Nanobody design against a Hymenobacter DUF2019 domain-containing protein

Target sequence: MTSIALLVHQYHAAASQHRQATERGDASTANQKHAQLMRAYRTLKRQGEAAVAQLVPLLDNHDPAVASWAATHLLPSHEQQARAALQRISQLSGVVALGATMVLQEWVNGRLRID

Starting nanobody, numbered sequentially along the chain: QVQLQESGGGLVQAGGSLRLSCAASGRWTHSINAGWFRQAPGKEREFVAAVHPFYHRGYNADSVKGRFTISRDNAKNTVSLQMNSLKPEDTAVYYCAAVWFQVFGMITERYWGQGTQVTVSS

Modelled complex:
């Protein structure tokens, strides 16, 4: 059995490592970290809304990639806070800003599905 | 299935300019972000710039902000990198690549061009 605290830690680490791999163009590692991130998220989701809400503090994480992933997964349940975080991150530079912009556009246009 | 060809590299003096171009063929789709990475000798490859597939907004690494401008011509299926105020530390092989951050899907394969050398002399 995996505790919520351990799942949030794994989520945070995977999001950070996904950014690092993306920034160096390492697709294999980026895909592995994305899969780890999604597994942690889906495990939290199966444990209920209170477990997913433990990602809310990550919206203010100093690593904008961690904040952006948390905001993405919080869009269905914490839309106002999640959109505010994504808007803030989209104004930065670099690949993380492009990612936040894409997430916002897909969400507003009804094309983003959070599973 | 996507083939990428870089051009425009060369030798330039510090403070000078170069324009890199990347031509894409194959299944280049609207949802794939196009971008540039670079690798200097003895260093890890690093992100340089990417451009939004529809809005043409460029996203630069901090190290090149204000000096490099990325643009995309969807009619010609090309992505260009205008490099101004070049510094010796910009010396690297520059690669065109598909850049992804897809919450809604992973790029199952990332394609790289062969690279084009940029050398900035003092």
């Amino acid at each position: 059995m995996t505790s919520i605290a351990l799942l949030v830690h794994q989520y945070h680490a995977a999001a950070s490592q996904h950014r690092q791999a993306t920034e160096r163009g390492d697709a294999s590692t980026a895909n592995q970290k994305h899969a780890q991130l999604m597994r942690a998220y889906r495990t939290l989701k199966r444990q209920g809304e209170a477990a997913v809400a433990q990602l809310v503090p990550l919206l203010d994480n100093h690593d904008p990639a961690v904040a952006s992933w948390a905001a993405t997964h919080l869009l269905p349940s914490h839309e106002q806070q999640a959109r505010a975080a994504l808007q803030r991150i989209s104004q930065l530079s670099g690949v993380v800003a492009l990612g936040a912009t894409m997430v916002l556009q897909e969400w507003v246009n009804g094309r983003l599905r959070i599973d | 299935q996507v083939q990428l060809q870089e051009s425009g590299g060369g030798l330039v003096q510090a403070g000078g300019s170069l324009r890199l171009s990347c031509a894409a063929s194959g299944r280049w789709t609207h949802s794939i972000n196009a971008g540039w990475f670079r690798q200097a000798p003895g260093k890890e490859r690093e992100f340089v710039a990417a451009v939004h597939p529809f809005y043409h907004r460029g996203y630069n690494a901090d190290s090149v902000k204000g000096r490099f401008t990325i643009s995309r011509d969807n009619a010609k299926n090309t992505v260009s990198l205008q490099m101004n105020s070049l510094k010796p530390e910009d010396t690297a092989v520059y690669y065109c690549a598909a850049v992804w951050f897809q919450v809604f899907g992973m790029i199952t394969e990332r394609y790289w061009g062969q690279g084009t050398q940029v050398t900035v002399s003092s």

All structures and binding outcomes here are computed predictions, with no affinity measurements behind them.

Should the replacements R57S and Y59L, in the binder's CDR2, be avoided? Yes, predicted binding drops. They remove a positive charge and an aromatic ring, but neither this candidate nor the starting design settles into a reliable pose, so no contact can explain the drop.

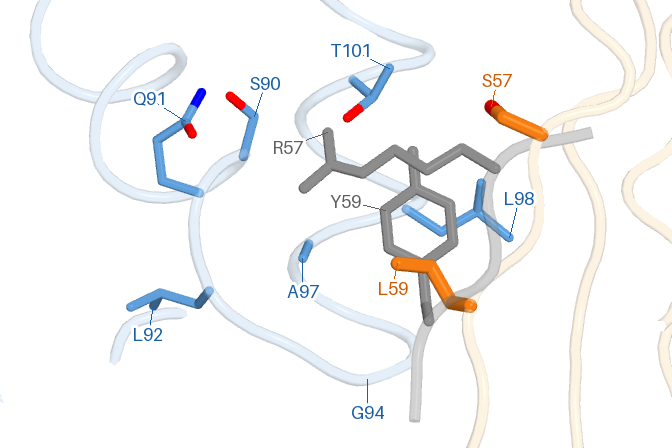
R57S and Y59L near target S90, L92, A97, L98 and T101, with old side chains gray, new ones orange and target residues blue. Only one of the repeated predictions is pictured each time, with dashes for its possible hydrogen bonds; only those that persist from model to model count as bonds in the text.

Does the A50G variant, changed in CDR2, hold onto the target as well as the starting design? No, it is predicted to hold on less well. Glycine removes a methyl group and frees the backbone, but with the pose still uncertain, the cause is unknown.

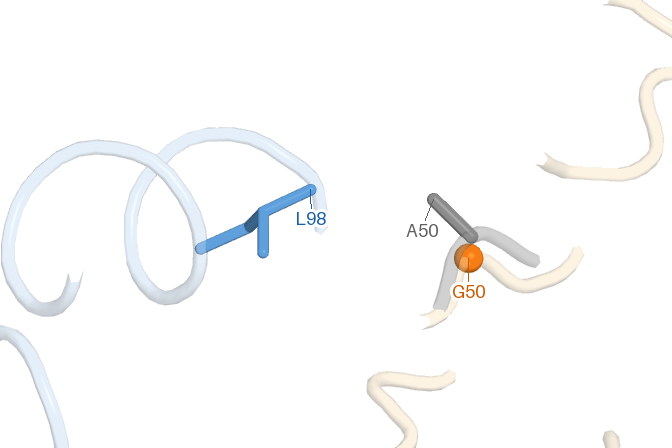
A50G near target L98.

What does Y59N, in CDR2, do to the interaction? It loosens the modelled interaction. A small amide replaces the aromatic ring, again without a dependable pose to interpret.

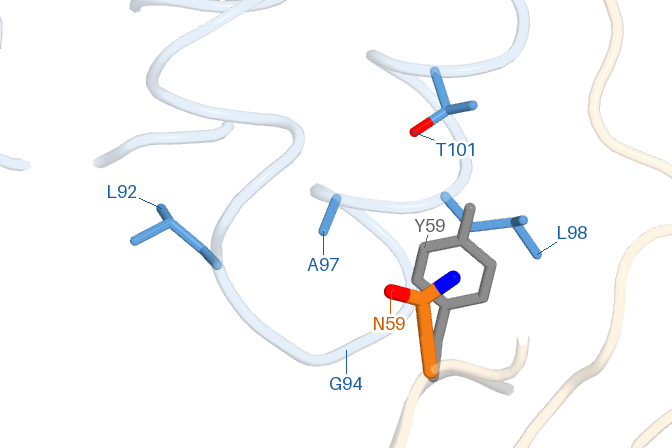
Y59N near target G94, A97, L98 and T101.

Should M106T and I107S, in CDR3, be avoided? Yes, computed binding falls. Two hydrophobic side chains become small and polar, and the binder's placement remains unresolved. The starting sequence is still the best design so far.

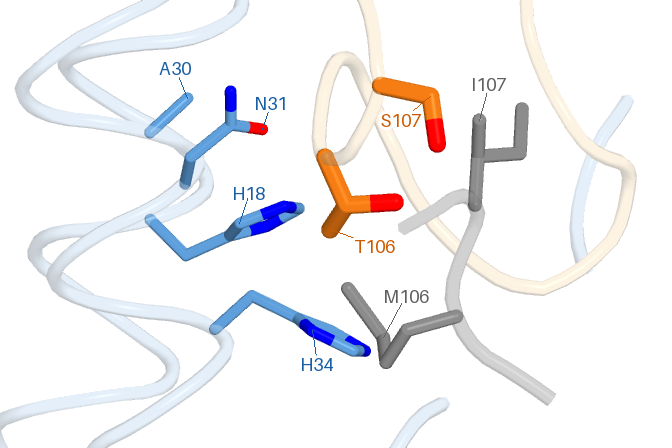
M106T and I107S near target H18, A30, N31 and H34, with the old binder laid onto the new pose.

Does the R110F variant, changed in CDR3, hold on as well as before? Yes, and it is predicted to do better. A credible pose appears, with the binder's F110 resting against target G25 and A27. These small residues leave an exposed surface that probably suits a flat, nonpolar ring better than a charged arginine. R110F is carried forward.

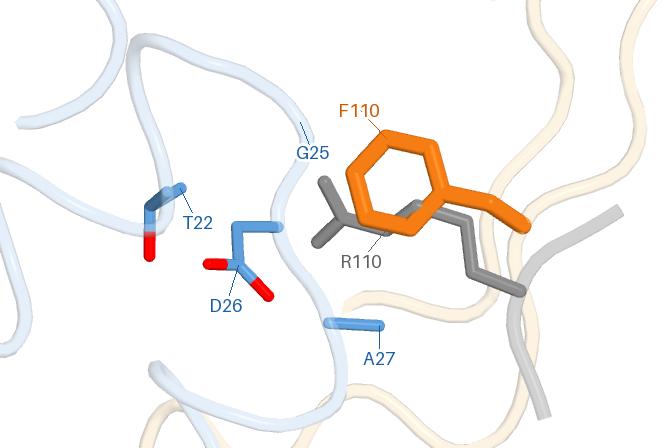
R110F near target T22, G25, D26 and A27.

What does Y59L alone do to the interaction on this new background? It greatly loosens the predicted interaction. The binder's Y59 lies against target A97 and L98 and hydrogen bonds to target T101; with leucine, the pose becomes unreliable. Leucine is hydrophobic but has neither the ring nor the hydroxyl, which suggests that hydrophobicity alone is insufficient here.

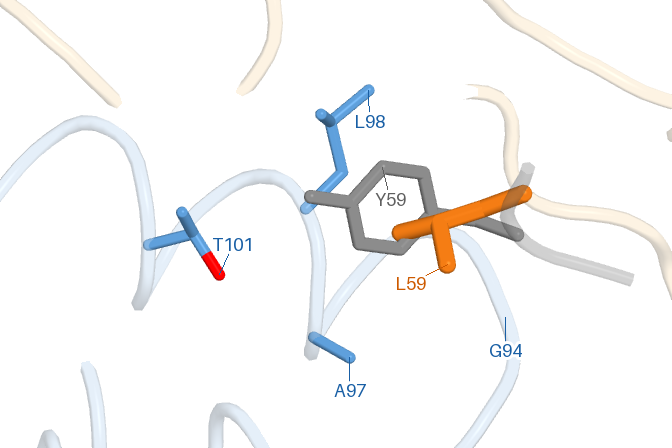
Y59L near target G94, A97, L98 and T101.

Should Y55E and Y59N, both in CDR2, be avoided? Yes, modelled binding weakens. The binder's position 55 trades contact with target Q105 for T101, while its N59 still touches target A97 and L98 but loses the hydrogen bond to T101. Elsewhere, binder H52 gains target M102 and binder F104 loses target L112. Removing two aromatic surfaces may be the cost, though their shares cannot be separated.

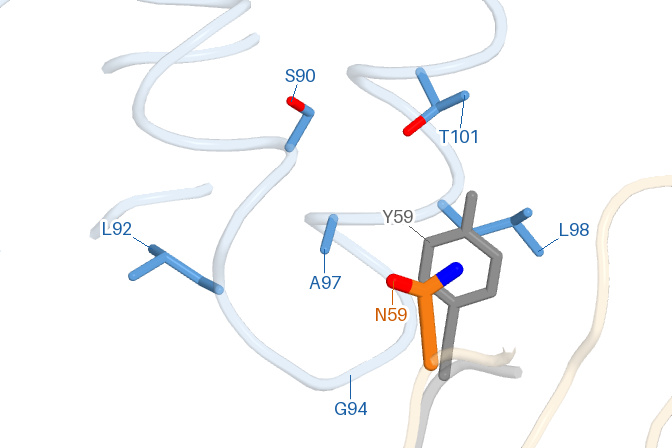
Y59N near target G94, A97, L98 and T101.

Does the H52R variant, changed in CDR2, hold on as well as before? Yes, and its predicted hold is far better. The binder's histidine touches target L98 and hydrogen bonds to target Q105. Arginine keeps both contacts and also reaches target M102. Its long chain can plausibly lie along the two hydrophobic residues while its polar tip serves the glutamine. H52R joins R110F in the best design so far.

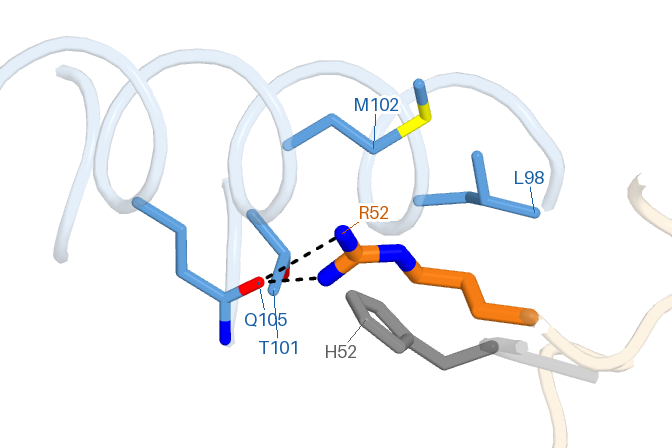
H52R near target L98, T101, M102 and Q105.

What does Y59N do to the interaction now that the binder carries R52? It loosens the computed interaction sharply, and the pose is no longer trustworthy. In the best design so far, Y59 covers target A97 and L98 without a hydrogen bond to T101, so the ring itself appears to matter.

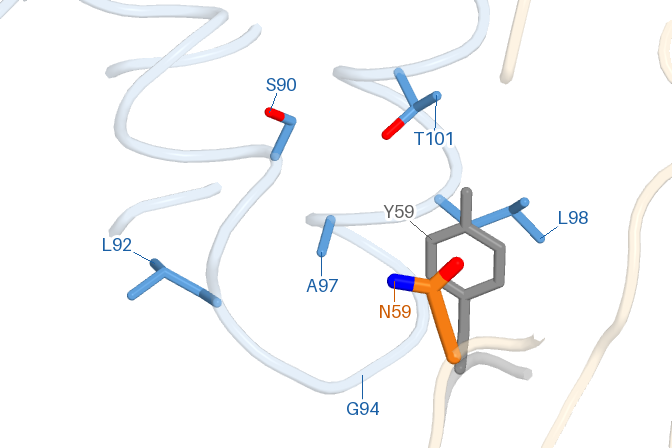
Y59N near target L92, G94, A97, L98 and T101.

Should R57T in CDR2 and G105L in CDR3 be avoided? Yes, expected binding declines. The binder's R57 hydrogen bonds to the backbone of target S90 and L92, whereas threonine makes no lasting contact. The backbone at binder position 105 switches its hydrogen bond from target H18 to H34, and binder Y59 gains one to target T101. Losing arginine's reach is a plausible cause, but G105L may contribute.

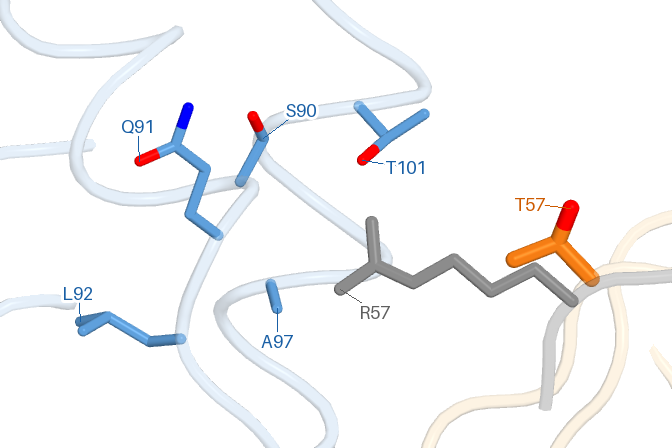
R57T near target S90, Q91 and L92.

Does the V103P variant, changed in CDR3, hold on as well as before? Yes, about as well, by prediction. The binder's valine touches target L112, while proline leans on target M102 and E106. One compact nonpolar side chain seems able to stand in for another, and with no clear gain, valine stays.

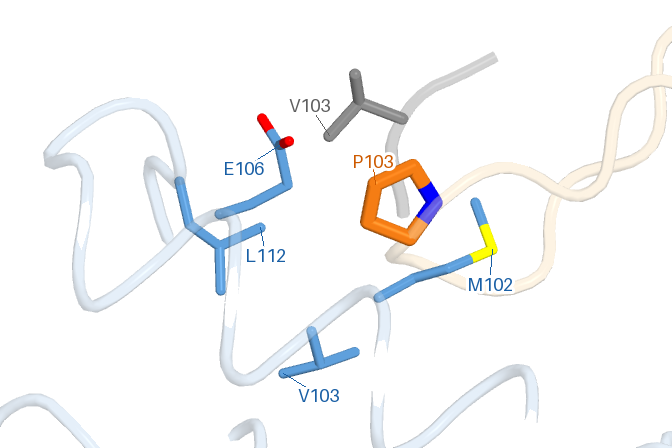
V103P near target M102, V103, E106 and L112, with the old binder laid onto the new pose.

What does R57D, in CDR2, do to the interaction? It loosens the modelled interaction severely. The hydrogen bonds to the backbone of target S90 and L92 vanish, and binder R52 loses target M102, although binder Y59 bonds to target T101. Arginine presumably donates to backbone carbonyl oxygens, which a short, negative aspartate cannot do.

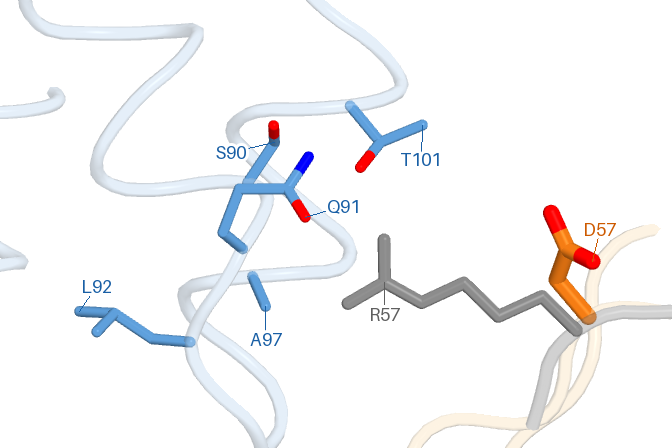
R57D near target S90, Q91 and L92.

Should Y59E in CDR2 and F104Y in CDR3 be avoided? Yes, predicted binding drops steeply, and no reliable pose remains. Beforehand, binder Y59 covers target A97 and L98, while binder F104 nestles among target M38, W69, T72, H73, L112 and I114, its backbone bonding to H34. Both replacements bring polar groups to largely nonpolar contacts. Given the other losses at position 59, F104Y cannot be blamed on this evidence.

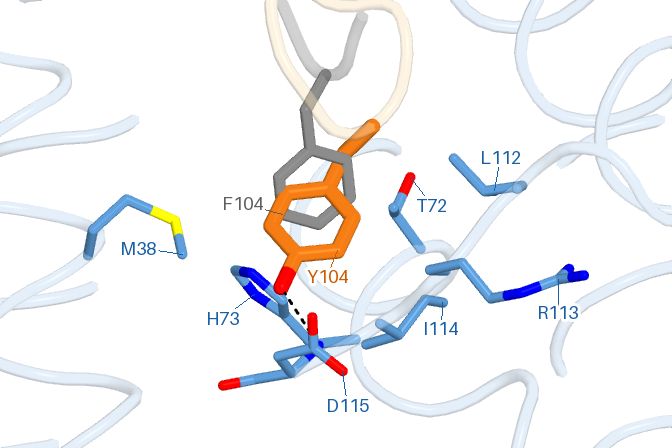
F104Y near target M38, T72, H73, L112 and I114.

Does the R57K variant, changed in CDR2, hold on as well as before? No, its computed hold is far weaker. Lysine only grazes target S90, losing both backbone hydrogen bonds, although binder Y59 gains a bond to target T101. Since the positive charge is preserved, the site probably needs arginine's broad guanidinium group, which can donate to two acceptors at once.

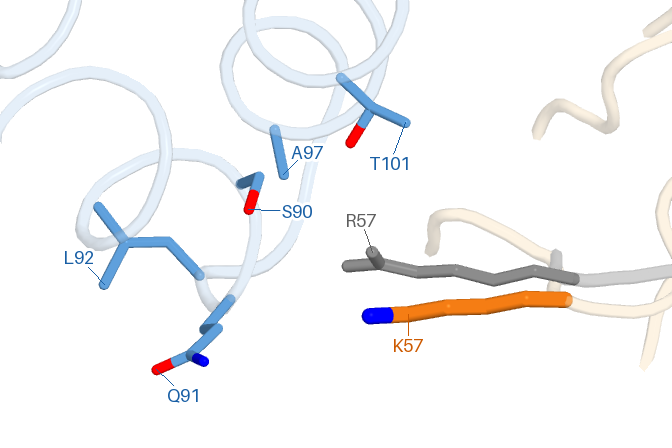
R57K near target S90, Q91 and L92.

What do R57N in CDR2 and I107L in CDR3 do to the interaction? They loosen the predicted interaction greatly. Binder L107 preserves isoleucine's contact with target A27 and its backbone bond to target N31, but N57 fails to engage the target steadily. Binder R45 also loses its bond to the backbone of target G25, and binder R52 loses target M102. R57N is the likelier cause, though it is not tested alone.

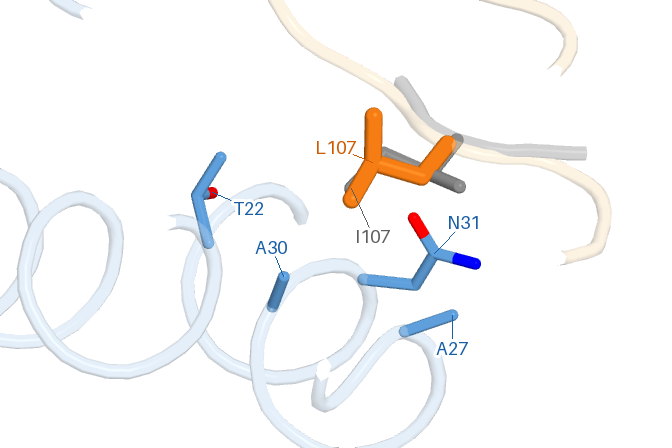
I107L near target T22, A27, A30 and N31.

Should R57K and Y59E, both in CDR2, be avoided? Yes, modelled binding falls a long way, and the pose becomes uncertain. The pair removes both the arginine that bonds to target S90 and L92 and the ring covering target A97 and L98, consistent with earlier losses at each position.

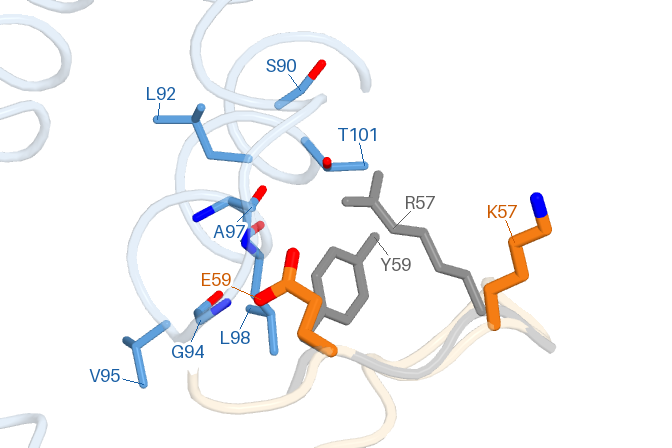
R57K and Y59E near target S90, L92, A97 and L98, with the variant laid onto the earlier design's pose.

Does the variant with M106A and I107Q, both in CDR3, hold on as well as before? Yes, and it is predicted to hold better. Binder A106 gives up methionine's contact with target H34. Binder Q107 rests against target N31, without isoleucine's A27 contact or backbone bond to N31. Meanwhile, binder Q102 gains contact with target H34, binder F104 gains target E106 and loses I114, and binder Y59 bonds to target T101. The loop may settle better against this polar patch, but the contacts give no clear explanation, and neither replacement can be credited alone. Both are carried forward.

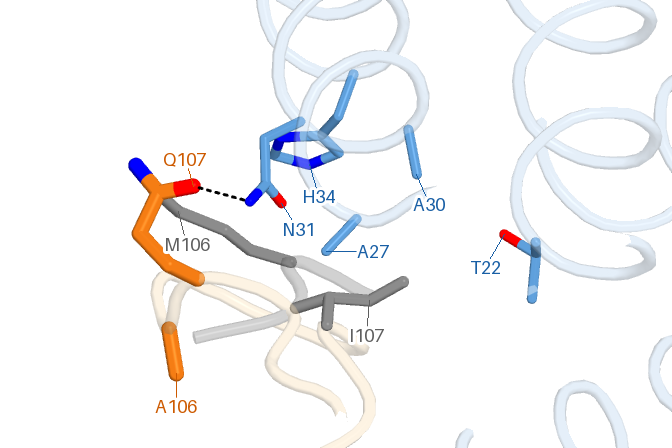
M106A and I107Q near target A27, A30, N31 and H34.

What does F104S, in CDR3, do to the interaction? Nothing notable; the predicted interaction holds. The binder's phenylalanine now touches target E106 and L112. Serine instead hydrogen bonds to the backbone of target R113, and its own backbone bonds to target H34, while binder Q102 gains contact with target H18. These polar contacts may offset the lost ring, and F104 is retained.

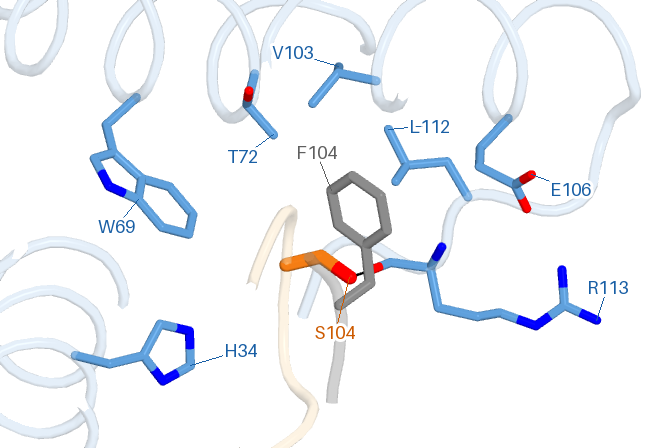
F104S near target H34, E106, L112 and R113.

The best design overall carries H52R, M106A, I107Q and R110F. It has a confidently modelled interface and is predicted to bind far better than the start.

Final sequence: QVQLQESGGGLVQAGGSLRLSCAASGRWTHSINAGWFRQAPGKEREFVAAVRPFYHRGYNADSVKGRFTISRDNAKNTVSLQMNSLKPEDTAVYYCAAVWFQVFGAQTEFYWGQGTQVTVSS

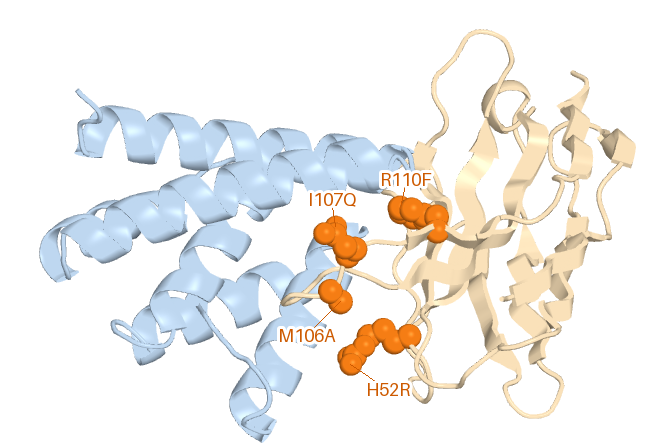
The whole final complex, with the target pale blue, the binder pale orange and side chains that differ from the start as orange spheres.

For this target, the predictions favor three CDR2 side chains: arginine at 52 to span target L98, M102 and Q105, arginine at 57 to bond to the backbone of target S90 and L92, and tyrosine at 59 to cover target A97 and L98 and reach T101. In CDR3, they favor phenylalanine at 110 against target G25 and A27, and alanine at 106 paired with glutamine at 107 beside target N31. Binder positions 103 and 104 look more forgiving, accepting proline and serine respectively.

Other modelled contacts are never varied, so their importance is untested. Binder F101 meets target T22, V95 and L98, and binder Q102 and T108 bond to target N31. The framework's F37, R45, F47 and W112 engage target E23 to G25, while its N60 and D62 bond to target G94 and S93.

Above all, the predictions argue against replacing the binder's R57, even with lysine, or exchanging its Y59 for leucine, asparagine or glutamate.